The target is a transposase IS200-like domain-containing protein.

Target sequence: MPRFARAMAVGCAHHVPQRGNNRQDVFFVDDDRRVYLELLQEQAAKYGLEVWAYCLMSNHVHLVAPPQAEESLAQAIGRTHFRYTQYVNRLHRRSGHLWQGRFY

Starting binder sequence: QEESEEEEEENKEKFRRKAKKKFKKFKKIAKKNGLDVKILERVYKTLLEEVFEDDGKKFSEEKLKEILKAIVNFFSALIEKMIKRKKEQ

This is the structural model for those sequences.
Amino acid sequence: MPRFARAMAVGCAHHVPQRGNNRQDVFFVDDDRRVYLELLQEQAAKYGLEVWAYCLMSNHVHLVAPPQAEESLAQAIGRTHFRYTQYVNRLHRRSGHLWQGRFY
Amino acid sequence: QEESEEEEEENKEKFRRKAKKKFKKFKKIAKKNGLDVKILERVYKTLLEEVFEDDGKKFSEEKLKEILKAIVNFFSALIEKMIKRKKEQ
Repeated sequence: MPRFARAMAVGCAHHVPQRGNNRQDVFFVDDDRRVYLELLQEQAAKYGLEVWAYCLMSNHVHLVAPPQAEESLAQAIGRTHFRYTQYVNRLHRRSGHLWQGRFY
Repeated sequence: QEESEEEEEENKEKFRRKAKKKFKKFKKIAKKNGLDVKILERVYKTLLEEVFEDDGKKFSEEKLKEILKAIVNFFSALIEKMIKRKKEQ
């Protein structure tokens, strides 16, 4: 029964750690990091997320970002990761989920 | 094999000491500028807990140097942004 969701506070910076499923790598070559950042920039602008800082490790990322609306964080991050997963699966001949869900 | 593991552990410990020293400096800068350090401390703890989760990869001195640089750049960017946003209030 116990599930919890992170409280979303508009205008307050949130630390967003996200990692690959089973600690698998999510970035395989330097261009993958560039593609991820381009997708993030696009979606953050679209959904009102200001990304203050990022750190891209091989199998996980750390973002610090304040949302401008209640849905900004989930929309911007979710869309970025969805698009990036499509890119990774196509380019690196993978299938299935790339990112481990934050809610379990 | 065992020698490689001992060298890797020494590299990890050296990394932790360097990271702690760098983060202490970042906290001083943040406090001097009136920033709340709680988010910095939370991010630092999580980063340090996860930095060695690249299992299956060797943590050579060169690899850890690159990771430290990424962490330093991350905190530099974060603090710069926080200062800028505080000034805009």

All structures and binding effects described here are predicted by computation, not measured.

## Variant 1: R85E

R85, in the binder's third helix, forms a salt bridge with target E50 and rests against target W52. Replacing it with glutamate is disfavored by the calculation. E85 still touches W52 but puts a negative charge beside the target's glutamate, so an attraction probably becomes a repulsion. The starting design remains the running best.

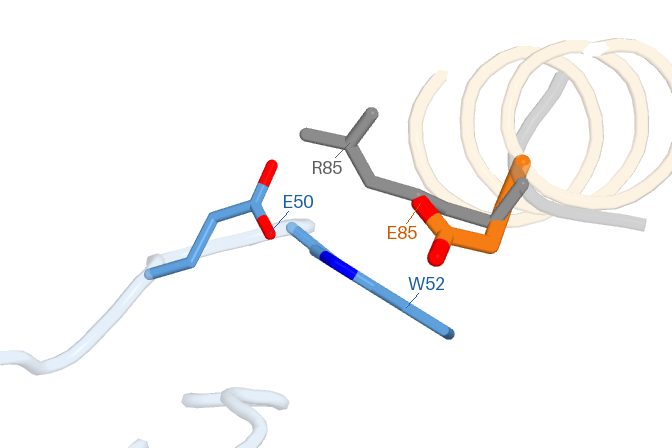
R85E near target E50 and W52, with the old side chain gray, the new one orange and target residues blue. Only one of the repeated predictions is pictured each time, with dashes for its possible hydrogen bonds; only those that persist from model to model count as bonds in the text.

## Variant 2: L78M

Binder L78, also in helix 3, lies against target W52, A53 and V64. The calculation is indifferent to methionine here, and leucine stays. M78 retains only V64, while binder F74 gains target H62 and binder R85 hydrogen-bonds to the backbone of target G11. These gains may offset the lost packing.

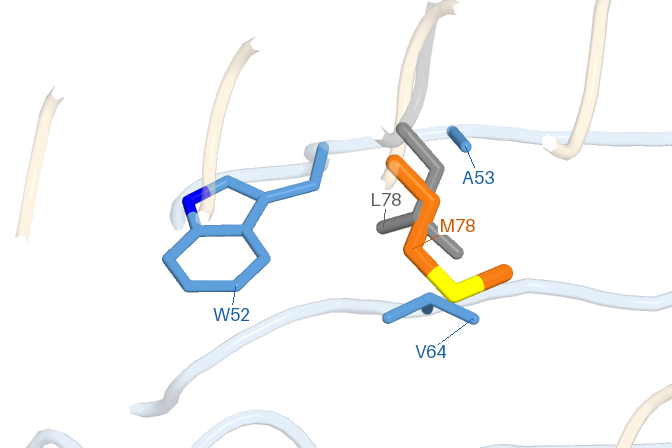
L78M beside target W52, A53 and V64.

## Variant 3: L47Y

In helix 2, binder L47 contacts target H62. The calculation disfavors a tyrosine in its place, and the mutation is dropped. Y47 still meets H62, and binder I39 and F74 even gain packing, so the contacts do not explain the result.

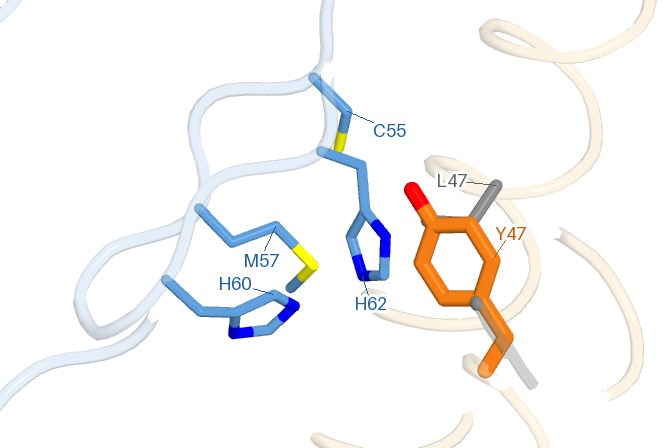
L47Y among target C55, M57, H60 and H62.

## Variant 4: E50K, F74L, K81T

Binder E50 hydrogen-bonds to target H62, and binder F74 covers target A53, Y54, C55 and V64. Binder K81 pairs with target E50 and leans on target W52. Changing all three is disfavored by the calculation, and none of the mutations is kept.

The binder shifts. K50 touches H62 without the hydrogen bond, L74 reaches only Y54 and C55, and T81 trades the salt bridge for a hydrogen bond to the W52 backbone. Any of these losses could contribute.

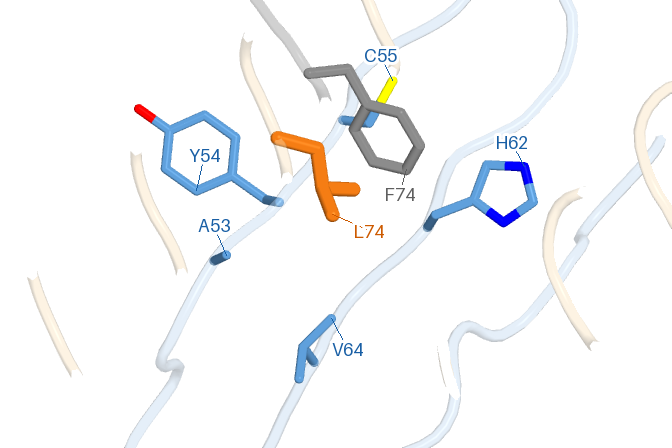
F74L with target A53, Y54, C55, H62 and V64.

## Variant 5: L47I, A70R, R85Y

Binder L47 sits against target H62, while A70 in helix 3 only grazes target C55. Binder R85 engages target E50 and W52. This combination is favored by the calculation and becomes the running best.

I47 keeps the H62 contact. R70 makes a salt bridge with target D30 and lies along target R33, despite their like charges. Y85 gives up its salt bridge but contacts target W52 and P67, rings that suit an aromatic neighbor. The new charge pair and ring packing are both plausible causes, though no mutation is tested alone.

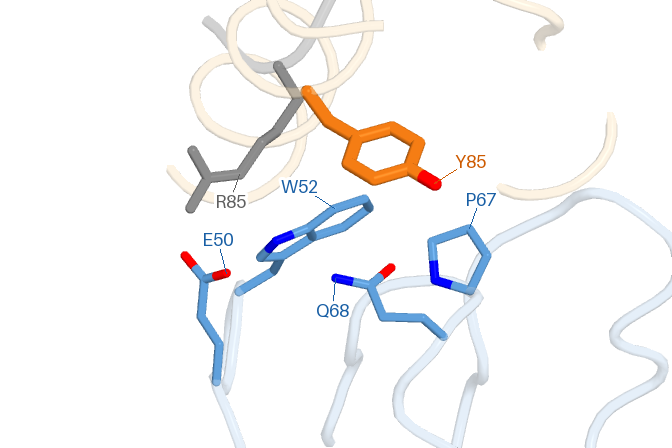
R85Y near target E50, W52, P67 and Q68.

## Variant 6: D54N, F74L, K81E

D54, in the binder loop between helices 2 and 3, lies near the similarly charged target D25. Binder F74 covers the patch around target C55, and binder K81 pairs with target E50. The calculation finds little difference, so the running best stands.

N54 removes a repulsion and hydrogen-bonds to target N59. Conversely, L74 loses target A53 and V64, and E81 faces a like charge in target E50. Gains and losses may cancel.

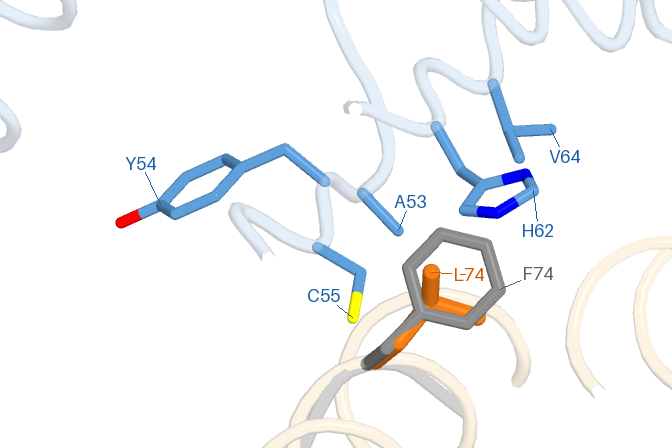
F74L against target A53, Y54, C55, H62 and V64.

## Variant 7: V51L, D55A, A77L

These binder residues make only glancing contacts: V51 with target H60, D55 with target R23, and A77 with target W52 and A53. The variant is disfavored by the calculation and set aside.

L51 remains marginal, A55 has no lasting contact, and L77 settles against A53. Binder K63 approaches target R33, a possible repulsion, but binder D54's repulsion with target D25 disappears. No clear cause emerges.

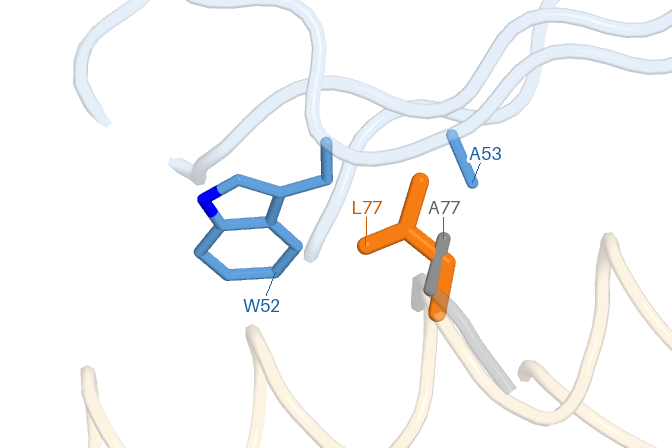
A77L beside target W52 and A53.

## Variant 8: I67Y

Binder I67, in helix 3, touches M57 in a target loop. Tyrosine is neither favored nor disfavored by the calculation, and isoleucine is retained. Y67 meets the same methionine and finds no new partner, suggesting that the extra bulk is tolerated but adds little.

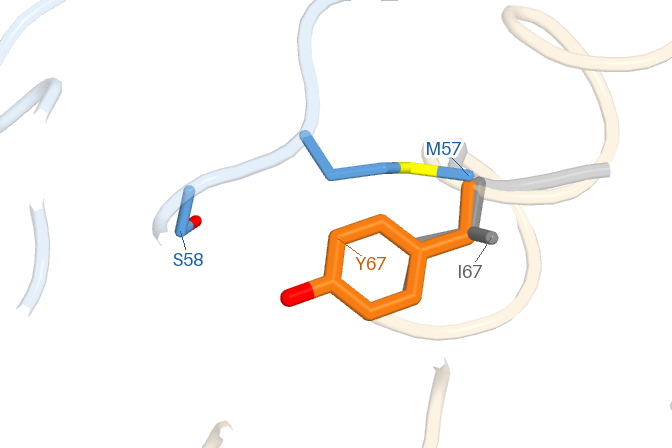
I67Y beside target M57 and S58.

## Variant 9: D55E, R70W, A77F

Binder R70 pairs with target D30 and lies along target R33. Binder D55 skims target R23, as binder A77 does target W52 and A53. The calculation strongly disfavors the three mutations together, and they are discarded.

W70 contacts target C55 in place of its former partners, while E55 and F77 gain nothing. Binder E53 and K57 also lose their salt bridges to target R19 and D25. The loss of charge pairing probably outweighs the new contacts at binder positions 47, 50 and 70.

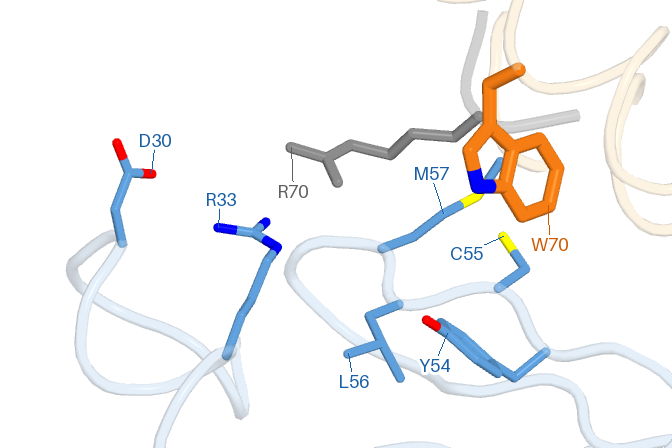
R70W among target D30, R33, C55 and M57.

## Variant 10: K81A

Binder K81 forms a salt bridge with target E50 and touches target W52. Trimming it to alanine leaves the calculated outcome essentially unchanged, and lysine stays. A81 still reaches W52 but cannot pair with the glutamate. This bridge therefore seems dispensable, perhaps because water competes well for both charges.

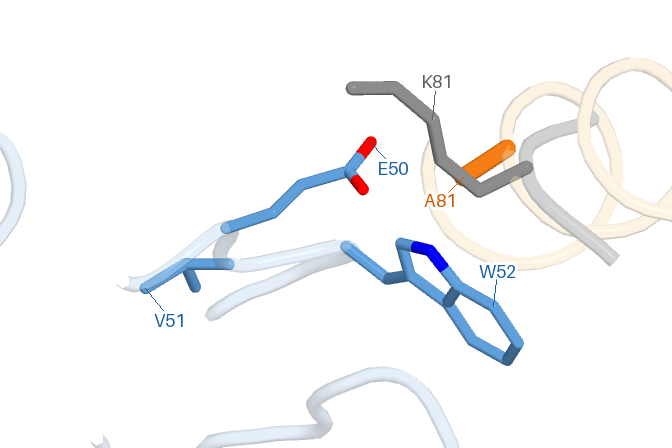
K81A near target E50, V51 and W52.

## Variant 11: E50Q, E53K, F74I

In the running best, binder E50 and E53 of helix 2 both pair with target R19. The first also touches target H60, and the second makes a backbone hydrogen bond with target N59. Binder F74 spans target A53, Y54, C55 and V64. Disfavored by the calculation, this variant is not carried forward.

Q50 hydrogen-bonds to target H60 and H62, but the bridges to R19 vanish and K53 brings a positive charge near it. I74 misses V64, and binder I71 leaves target M57. Repulsion and poorer packing may both matter.

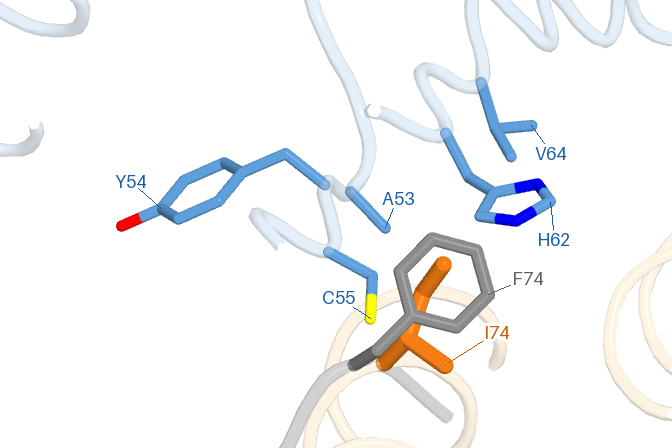
F74I with target A53, Y54, C55, H62 and V64.

## Variant 12: E50V, F74L, A77L

Binder E50 engages target R19 and H60, binder F74 covers its usual patch, and binder A77 brushes target W52 and A53. The calculation puts this variant about level with the running best, which is retained.

V50 keeps H60 without the salt bridge. L74 loses target A53 and V64, but L77, about a helical turn away, contacts A53 and target Y54 and may compensate. The binder apparently can do without a charge at position 50.

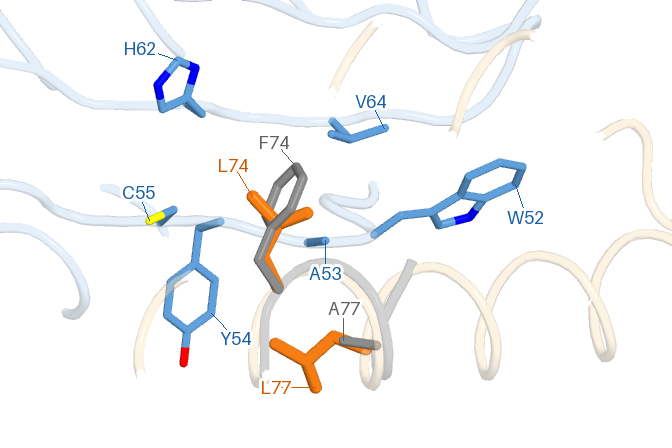
F74L and A77L near target W52, A53, Y54, C55 and V64.

## Variant 13: E50Q, I71Y, F74N

Binder E50 contacts target R19 and H60. In helix 3, I71 rests on target M57 and F74 on the strand residues around target C55. These mutations are strongly disfavored by the calculation and are dropped.

The binder cannot be placed reliably, so no new contacts can be assigned. Polar asparagine may suit the largely nonpolar patch poorly, and tyrosine may crowd M57, but both ideas are conjecture.

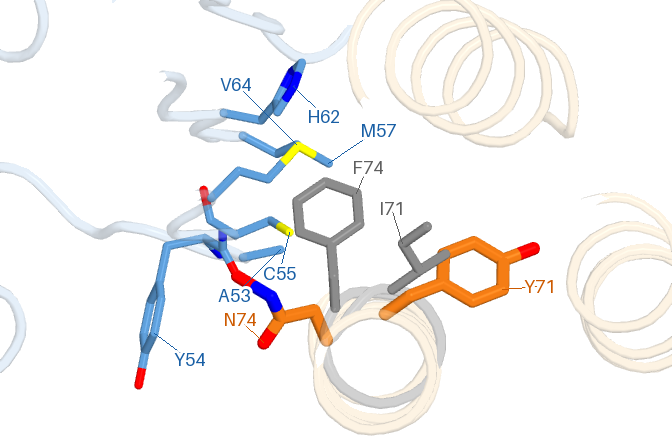
F74N and I71Y with target A53, Y54, C55, M57 and V64.

## Variant 14: E53Q, D54G, K63A

Binder E53 pairs with target R19, binder D54 sits near target D25, and binder K63 lightly contacts target S58. The calculation shows no real preference, so nothing is carried forward.

Q53 loses the bridge but touches target R23 and preserves the backbone hydrogen bond with target N59. G54 and A63 make little or no contact. Relief of repulsion at D25, and between binder E66 and target D30, may balance the lost bridge.

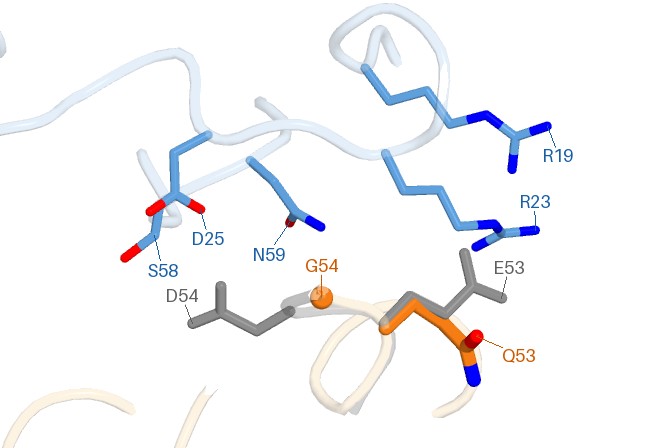
E53Q and D54G near target R19, R23, D25 and N59.

## Variant 15: E50K, E53R, F74Y

Binder E50 and E53 share target R19 as a partner, while binder F74 lies across target A53, Y54, C55 and V64. The calculation strongly disfavors reversing both charges while adding a hydroxyl to the ring, and the running best stands.

The binder docks differently. K50 now pairs with target E50, R53 has no stable partner, and Y74 meets target M8, A13, W52 and V64. Positive charges facing R19 plausibly undermine the original arrangement, although the tyrosine's role cannot be separated.

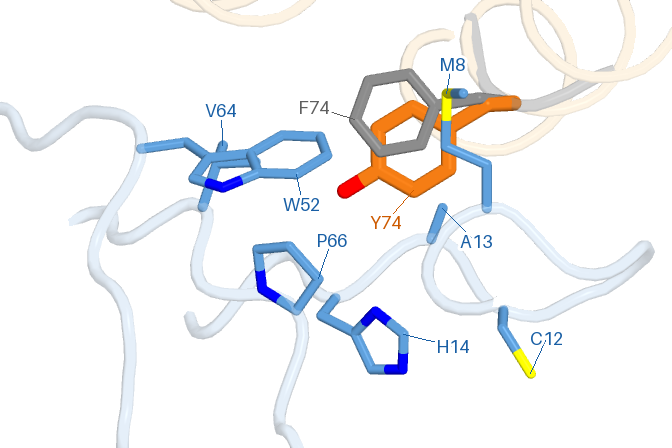
F74Y near target M8, A13, W52 and V64, with the old binder superimposed on the new pose.

## Variant 16: V43I, V51T, E88S

In helix 2, binder V43 contacts target H15 and V51 just reaches target H60. Binder E88, at the end of helix 3, has no persistent target contact. The calculation favors this set, making it the running best.

I43 stays on H15 with a larger nonpolar side chain, the T51 hydroxyl hydrogen-bonds to H60, and S88 remains unengaged. Binder E53 also gains a salt bridge with target R23. The added polar contacts may help, but the result belongs to the three mutations jointly.

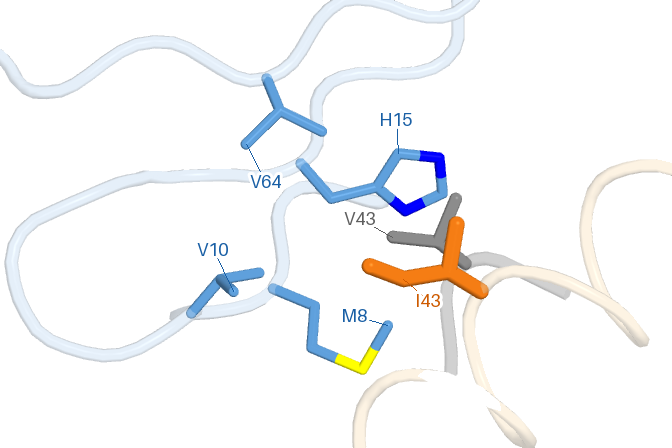
V43I among target M8, V10, H15 and V64.

## Variant 17: I67Y

Binder I67 still rests on target M57 in the new running best. The change to tyrosine is neutral in the calculation and is not adopted. Y67 keeps M57 and now hydrogen-bonds to the side chain and backbone of target S58, but binder K63 loses its own bond to that serine. Exchanging partners may bring no net gain.

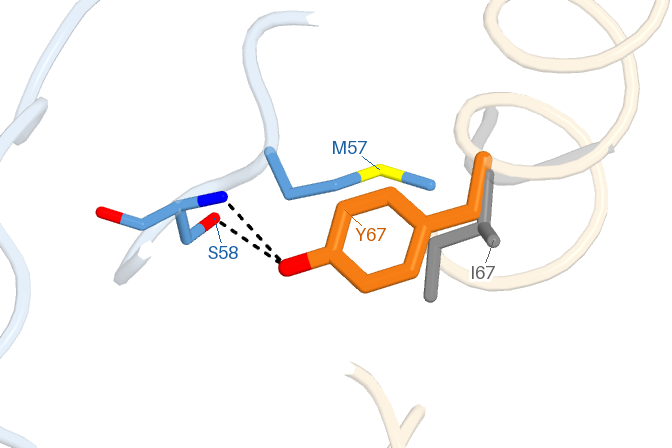
I67Y next to target M57 and S58.

## Variant 18: E50M

Binder E50 forms a salt bridge with target R19 and lies against target H60 and H62. Methionine is favored by the calculation and is kept.

M50 fits against target P17, R19 and H60, and binder I39, L78 and Y85 gain packing elsewhere. A long, flexible, nonpolar chain can follow a proline ring and an arginine's hydrocarbon stem without the cost of stripping water from a charge. That may be worth more than the salt bridge.

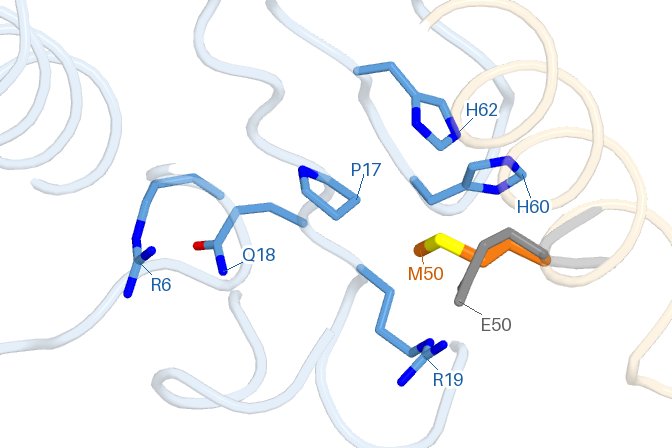
E50M among target P17, R19, H60 and H62.

## The resulting design

Variant 18 is the overall best and is strongly favored by the calculation over the start, with a confidently predicted interface. It carries V43I, L47I, E50M, V51T, A70R, R85Y and E88S.

Final binder sequence: QEESEEEEEENKEKFRRKAKKKFKKFKKIAKKNGLDVKILERIYKTILEMTFEDDGKKFSEEKLKEILKRIVNFFSALIEKMIKYKKSQ

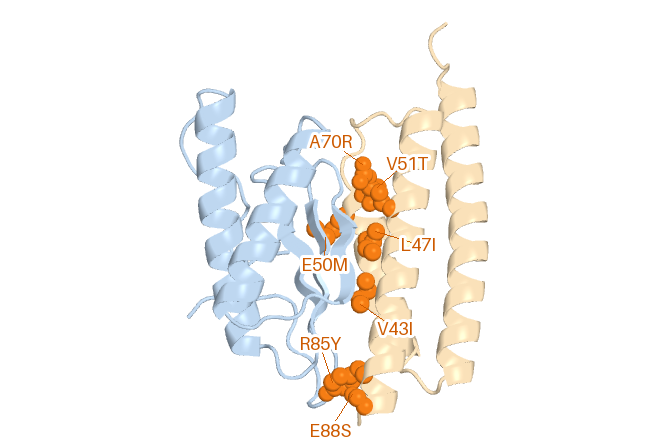
The final complex, with the target pale blue, the binder pale orange and side chains that differ from the start as orange spheres.

The predictions favor two helices laying mostly nonpolar side chains across the target's strands. In helix 2, I39 meets target A13, I43 and T46 meet target H15, and I47 meets target H62. Position 50 does best with methionine, which reaches target P17 as the shorter valine does not, and T51 offers target H60 a hydrogen bond. Nearby, binder E53 complements target R19 and R23, and binder K57 complements target D25.

In helix 3, the favored design surrounds target M57 with I67, I71 and R70, although the arginine's earlier bridge to target D30 is absent from the final model. Binder F74 and L78 cover the patch around target A53 and V64. Binder M82 and Y85 lie against target W52, with the tyrosine also reaching target P67. Some positions are permissive: tyrosine at 67, methionine at 78 and alanine at 81 each change little, and leucine at 74 is tolerated in some combinations.

In the binder, the predictions argue against glutamate at 85 and tyrosine at 47. With less certainty, because the mutations come in groups, they also discourage positive charges at 50 and 53, asparagine or tyrosine at 74, and large aromatic side chains at 70, 71 and 77.